Designing a minibinder for Curtobacterium 3-hydroxyacyl-CoA dehydrogenase

How can a small protein grip a surface where greasy side chains lie among charged ones? Burying the first releases water, while burying the second costs energy unless they find polar partners. This site, formed by strands and a neighboring helix in 3-hydroxyacyl-CoA dehydrogenase from Curtobacterium, poses that problem to an 82-residue binder.

Target sequence, possibly one domain of the enzyme: MAEQARRVGDVAGRVEPPRLTVVPPPNDVEETARALGLCVAEILTGAREVDSIARWITDEVHRHLQQRAAIASRSRQLGGRSRARALLRVGSVIVCRPADGVAEATVIVHTRSHARAVAMRLEERQGRWRATAVGVL

Starting binder: MRRVVISGRTRYGPFSIVLPDDNPSLIRILRNIEAAFEAEYSSREEREELLEFLERIERALERLGMEEALRAIRVIIRELRR

Computed backbone of the complex, before any changes:
């Protein structure tokens, strides 16, 4: 199966995230990565809306996750599988900090049958960590 | 910061990942992915899924001319096939 690759810059224009949930940012970037990794996995199962994490991700990541969630939703409908009972468990979290205010994390999230990796780049701005890139394997 | 968006499908489903467009950052991310899977004592099926994903990324990196990252991902793929 062929794959696509393209170079893009940062997304111009930023939508201010809605205040959907008031959760204090973790003091620890590892805990931020763990929470986001789980949330991203939940989004792909349909159990969570992308907007629920909007304040923790850039507009580019938001658009990327919306696209991934739509693809996953179509696949579930075609397969006829129920997702209401999917149990997700966070496994390993690996974080490196290549620069001040930058972290690169991978979070393993287990389903009943297999594991997925959520890879992310996090950047600190004004005392908050936000995901500026996300990939789900 | 410039980004590379790599997307496609494997027999295990669709994938899409946004990666930095520079070799040192990309190599760190790929090594993180490998390390996270090693820490999980992944099953053979999970390792095969990772391998197919990495092979798609490898082909994309080749087309993009990212030589240092390409060499690194090839080493990772060879080790996972062990």
């Amino acid at each position: 199966m062929a794959e696509q690759a393209r170079r893009v810059g940062d997304v111009a224009g930023r939508v201010e995230p809605p205040r959907l949930t008031v959760v204090p940012p973790p003091n620890d970037v590892e805990e931020t990565a763990r929470a986001l990794g789980l949330c991203v996995a939940e989004i792909l199962t349909g159990a969570r809306e992308v907007d629920s994490i909007a304040r923790w991700i850039t507009d580019e990541v938001h658009r990327h996750l919306q696209q991934r969630a739509a693809i996953a939703s179509r696949s579930r409908q075609l397969g006829g599988r129920s997702r209401a009972r999917a149990l997700l468990r966070v496994g390993s979290v690996i974080v490196c900090r290549p620069a001040d205010g930058v972290a690169e994390a991978t979070v393993i999230v287990h389903t009943r049958s297999h594991a997925r990796a959520v890879a992310m780049r996090l950047e600190e701005r004004q005392g908050r960590w936000r995901a500026t890139a996300v990939g789900v394997l | 910061m410039r980004r590379v968006v790599i997307s496609g499908r494997t027999r295990y489903g669709p994938f899409s990942i946004v990666l930095p467009d520079d070799n040192p950052s990309l190599i760190r991310i790929l090594r993180n992915i490998e390390a996270a899977f090693e820490a999980e004592y992944s099953s053979r099926e999970e390792r095969e899924e990772l391998l197919e994903f990495l092979e798609r990324i490898e082909r994309a990196l080749e087309r993009l001319g990212m030589e240092e990252a390409l060499r690194a991902i090839r080493v990772i793929i060879r080790e996972l096939r062990r």

Every structure and binding outcome here is computed, not measured. Each mutant carries changes to the binder and is compared with the template, the best design so far. The first template has no reliable predicted pose.

1. What do p.Arg2Glu, in a loop, and p.Glu49Ala, in helix 2, do together? Predicted affinity increases greatly, and this mutant becomes the template. Neither new residue keeps a steady hold on the target, so the contacts leave the gain unexplained, and neither change can be credited alone.

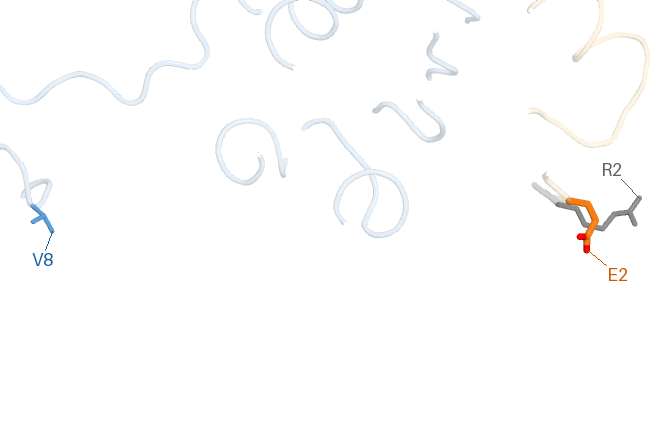
The p.Arg2Glu change with target Val8, showing the old side chain in gray, the new in orange and the target in blue. Here and below, any dashes link polar atoms that lie close in one sampled model; the text counts only contacts that most of the models share.

2. How does p.Val18Leu fare in strand 2? It is predicted to bind better and is carried forward. Valine touches only target Ala133. Leucine also reaches Glu60, Val61 and His64 on the target's helix, and its backbone hydrogen-bonds with that of Val134. The longer nonpolar side chain probably fills the space between helix and strand.

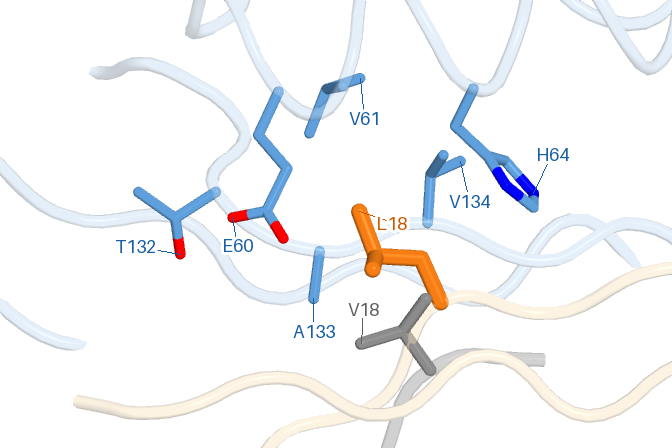
The p.Val18Leu change with target Glu60, Val61, His64, Ala133 and Val134.

3. What follows from p.Ala36Gly in helix 1? The change is computed to be strongly unfavorable. Alanine's methyl group rests against target Thr106 and Ile108, whereas the mutant has no reliable pose. Glycine removes that group and tends to loosen helices, and either effect could be responsible.

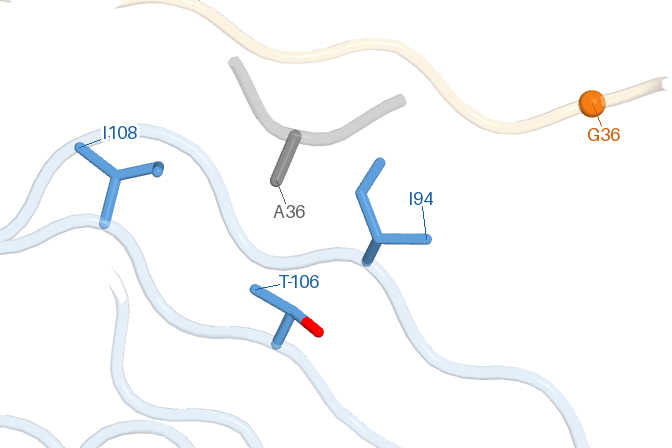
The p.Ala36Gly mutant laid onto the template's pose, with target Ile94, Thr106 and Ile108.

4. What is the effect of p.Glu40Met, also in helix 1? It is expected to reduce affinity sharply. Glutamate lies against target Gly91, Ser92 and Ile108, hydrogen-bonding to His110 and to Ser92's backbone and side chain. With methionine, the binder cannot be placed confidently. Similar length apparently cannot make up for the missing carboxylate.

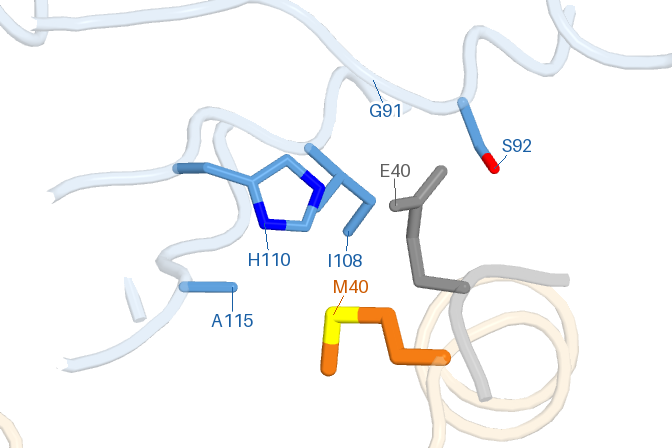
The p.Glu40Met change with target Gly91, Ser92, Ile108 and His110.

5. What happens when p.Arg28Tyr joins p.Glu40Phe in helix 1? This mutant is expected to be a much weaker binder. Arg28 touches target Pro98 and forms a salt bridge with Glu104, while Glu40 supplies the hydrogen bonds just described. The aromatic pair leaves no dependable pose, plausibly because both polar anchors go, though their shares cannot be separated.

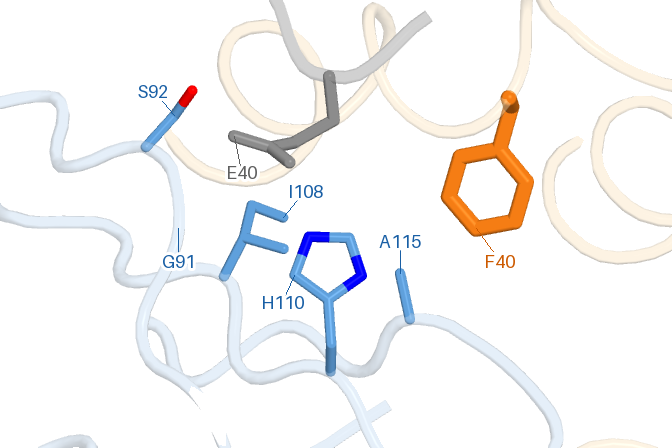
The p.Glu40Phe change, from the mutant laid onto the template's pose, with target Ser92, Ile108 and His110.

6. How does helix 2 respond to p.Glu46Val? Predicted affinity decreases steeply. Glutamate meets target His114 and Ala115 and accepts a hydrogen bond from the latter's backbone. Valine, short and nonpolar, makes no lasting contact. New bonds from binder Ser16 to target His64 and Val136 seem not to compensate.

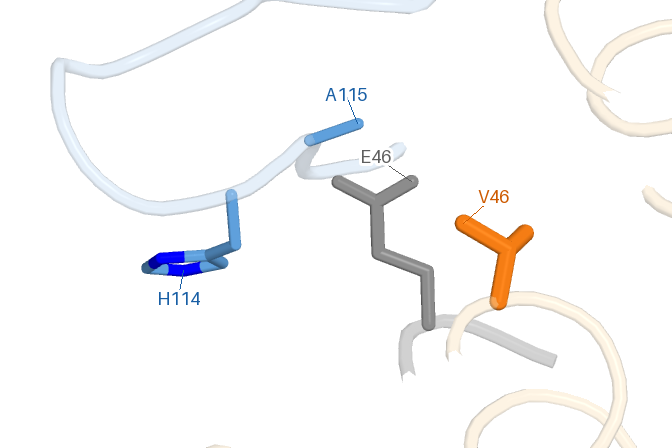
The p.Glu46Val change with target His114 and Ala115.

7. What does p.Leu18Arg do in strand 2? The mutant is predicted to bind far worse. Leucine's packing between the target's helix and strand gives way to an uncertain pose. Although target Glu60 offers an opposite charge, the space beside Val61 and Ala133 probably suits a compact hydrocarbon better than a long, charged side chain.

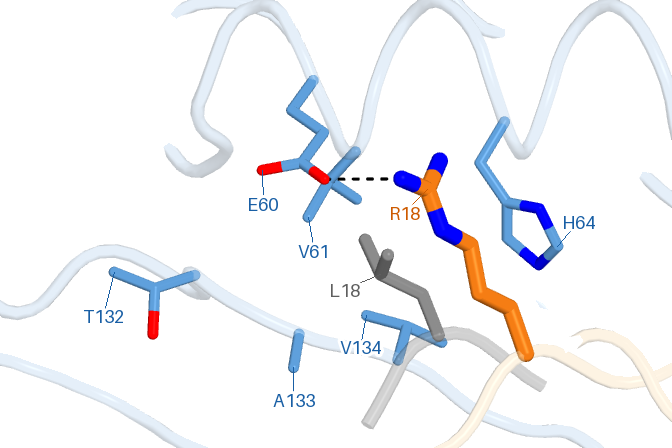
The p.Leu18Arg change with target Glu60, Val61, His64 and Ala133.

8. Where does p.Ile33Val, in helix 1, leave the design? Predicted affinity falls substantially. Isoleucine sits against target Ala119 and Leu137, but valine only grazes these and Thr106. Removing a single carbon likely leaves this nonpolar patch underfilled.

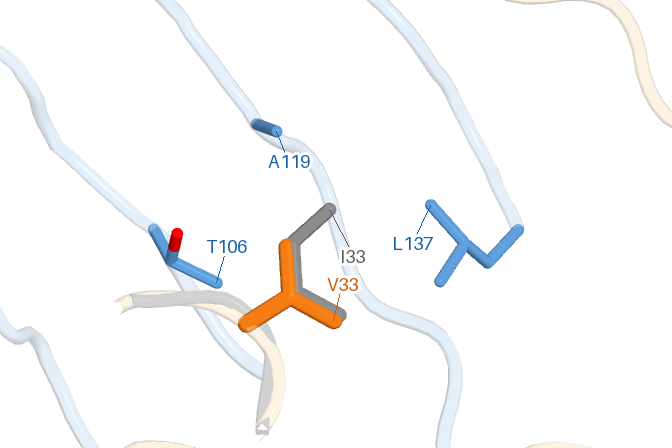
The p.Ile33Val change with target Thr106, Ala119 and Leu137.

9. What comes of p.Phe53Tyr in helix 2? Predicted affinity is about the same, and the template stays. Both rings lean on target Leu137, suggesting that the hydroxyl is tolerated without adding much. Elsewhere, the binder's N-terminal segment gains backbone bonds while its Glu46 loses contacts.

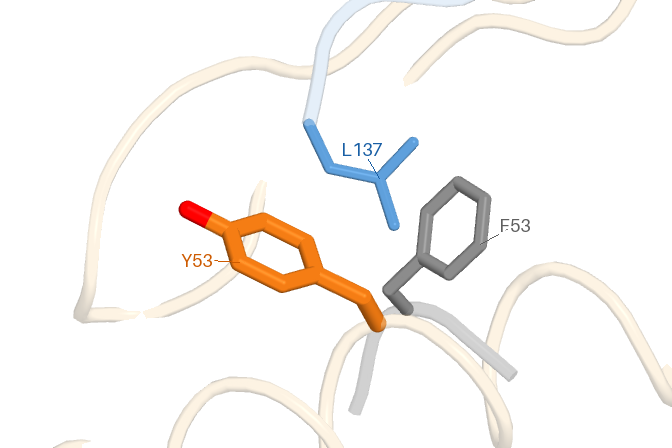
The p.Phe53Tyr change with target Leu137.

10. How does p.Ser16Asp play out in strand 2? It is computed to be highly unfavorable. Serine's backbone hydrogen-bonds to target His64. Aspartate loses that bond and lies against target Arg68 without forming a salt bridge, while binder Pro20 leaves target Ala133. The charged side chain may disturb how the strand sits.

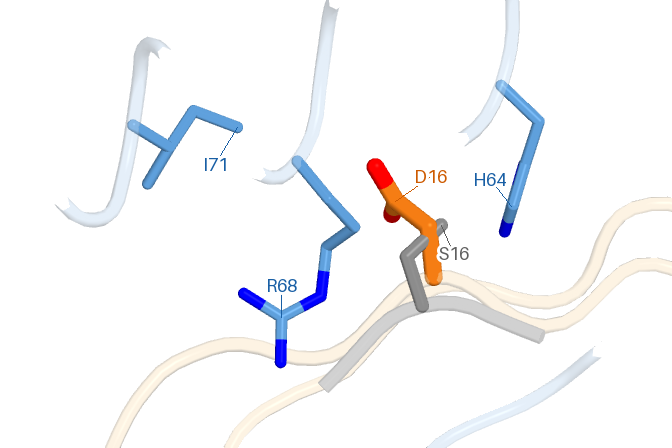
The p.Ser16Asp change with target His64, Arg68 and Ile71.

11. What about p.Ile17Glu, the next position along? The change is expected to reduce affinity greatly. Isoleucine covers target Gly135. Glutamate adds a salt bridge with target Arg68 and a hydrogen bond to Val136's backbone, but the pose shifts, and binder Pro14, Ile29 and Ile33 lose contacts. The new polar bonds seem to come at the expense of the wider fit.

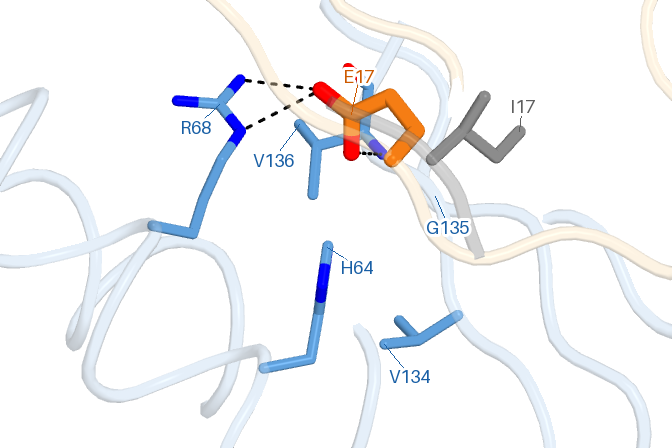
The p.Ile17Glu change with target Arg68, Gly135 and Val136.

12. What results from pairing p.Arg3Gln, in a loop, with p.Glu40Lys? A far weaker binder is expected. Arg3 touches target Glu60 and hydrogen-bonds to Thr132, and Glu40 bonds to target Ser92 and His110, but the mutant has no trustworthy pose. Reversing the charge at position 40 is a plausible cause, given the methionine result, although neither change is tested alone.

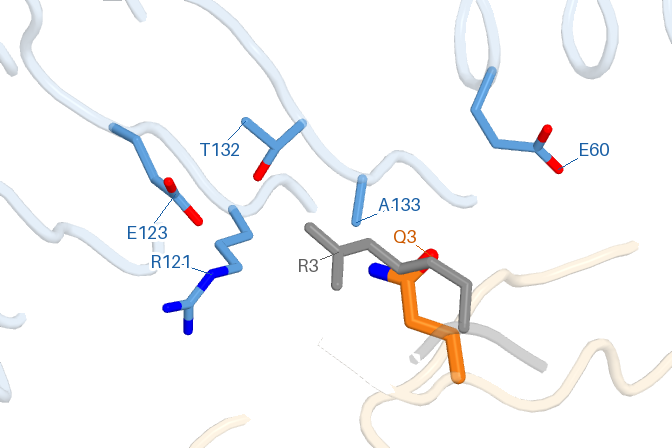
The p.Arg3Gln change with target Glu60, Arg121 and Thr132.

13. What does p.Ile17Phe bring to strand 2? It is expected to enhance affinity, and the mutant becomes the template. Where isoleucine touches only target Gly135, the ring covers Val134 too. Glycine leaves the backbone exposed, which probably suits a flat, nonpolar partner. Binder Ser16 gains hydrogen bonds to target His64 and Val136, and Ser25 to target Glu104, while the N-terminal loop loses some packing.

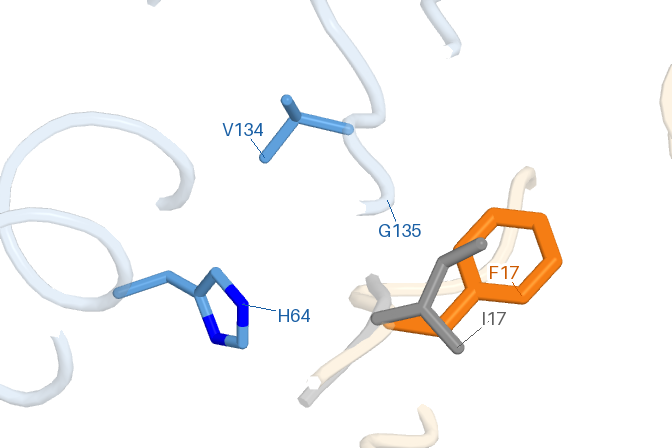
The p.Ile17Phe change with target His64, Val134 and Gly135.

14. How does p.Ala36Ile fare in helix 1? The mutant is predicted to bind much worse. Isoleucine keeps alanine's contact with target Ile108 but trades Thr106 for Ile94. The pose moves, parting binder Phe37 from target Leu137. Taken with the glycine result, this suggests room for a methyl group and little more.

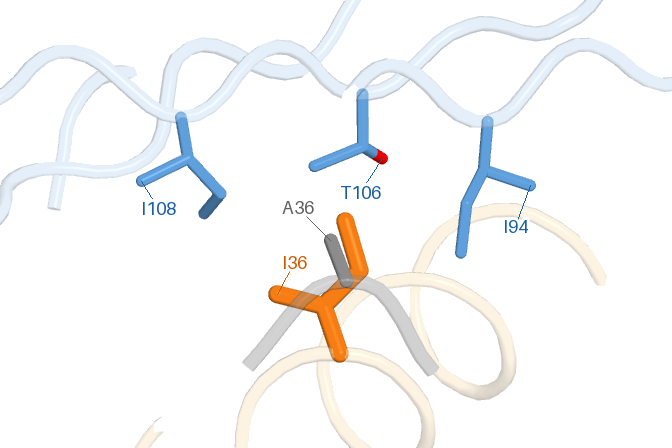
The p.Ala36Ile change with target Ile94, Thr106 and Ile108.

15. What is the joint effect of p.Phe15Leu in strand 2 and p.Arg28Lys in helix 1? Predicted affinity drops sharply. Leucine still touches target Leu137, as phenylalanine does. Lysine exchanges target Pro98 for Cys96 and lacks arginine's salt bridge to Glu104. Binder Pro14 and Phe37 also lose contacts. Either the smaller nonpolar surface or the missing bridge could account for the loss.

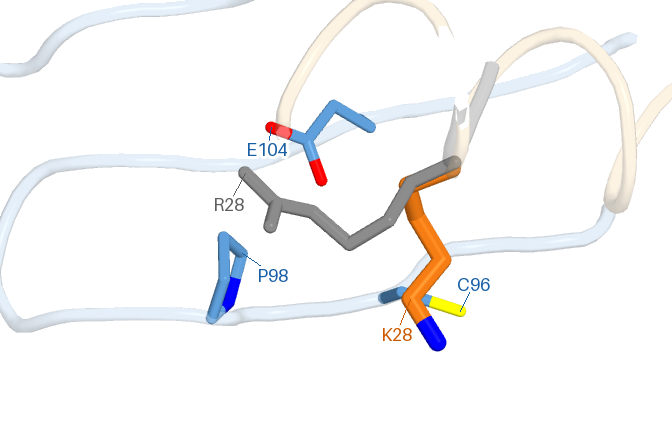
The p.Arg28Lys change with target Cys96, Pro98 and Glu104.

16. What does p.Ala39Glu do in helix 1? Predicted affinity is essentially unchanged, so the template is kept. Alanine only brushes target Ser92, and glutamate rests against it without a hydrogen bond. This position probably lies at the rim, where a charge can stay in water.

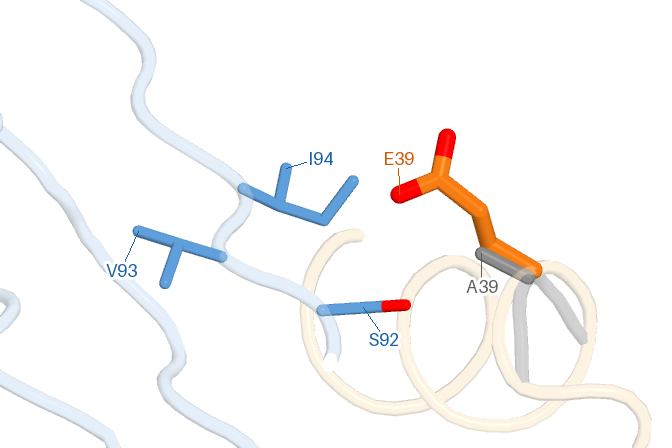
The p.Ala39Glu change with target Ser92, Val93 and Ile94.

The best design overall is mutant 13, carrying p.Arg2Glu, p.Ile17Phe, p.Val18Leu and p.Glu49Ala. It has a confidently modelled interface and is predicted to bind far better than the start.

Final binder: MERVVISGRTRYGPFSFLLPDDNPSLIRILRNIEAAFEAEYSSREEREALLEFLERIERALERLGMEEALRAIRVIIRELRR

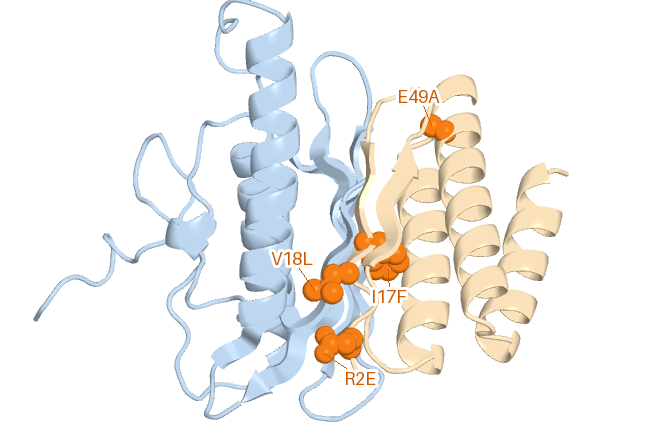
The final complex, with the target pale blue, the binder pale orange and side chains that differ from the start as orange spheres.

The predictions favor a binder whose strand 2 pairs with the backbone of target Val134 and Val136, with serine at position 16, an aromatic ring at 17 and leucine at 18. On helix 1, they favor a full-sized nonpolar side chain at 33 and alanine at 36. Binder Phe15, Ile33, Phe37 and Phe53 gather around target Leu137.

Among polar contacts, they favor glutamate at 40 for target Ser92 and His110, and at 46 for the backbone of Ala115. Binder Arg28, bridging to target Glu104, looks worth keeping, though it is never changed alone. Positions 39 and 53 tolerate glutamate and tyrosine, respectively. The predictions count against introducing charge at 16, 17 or 18, trimming 33, using glycine or a bulky residue at 36, and giving up the carboxylates at 40 and 46.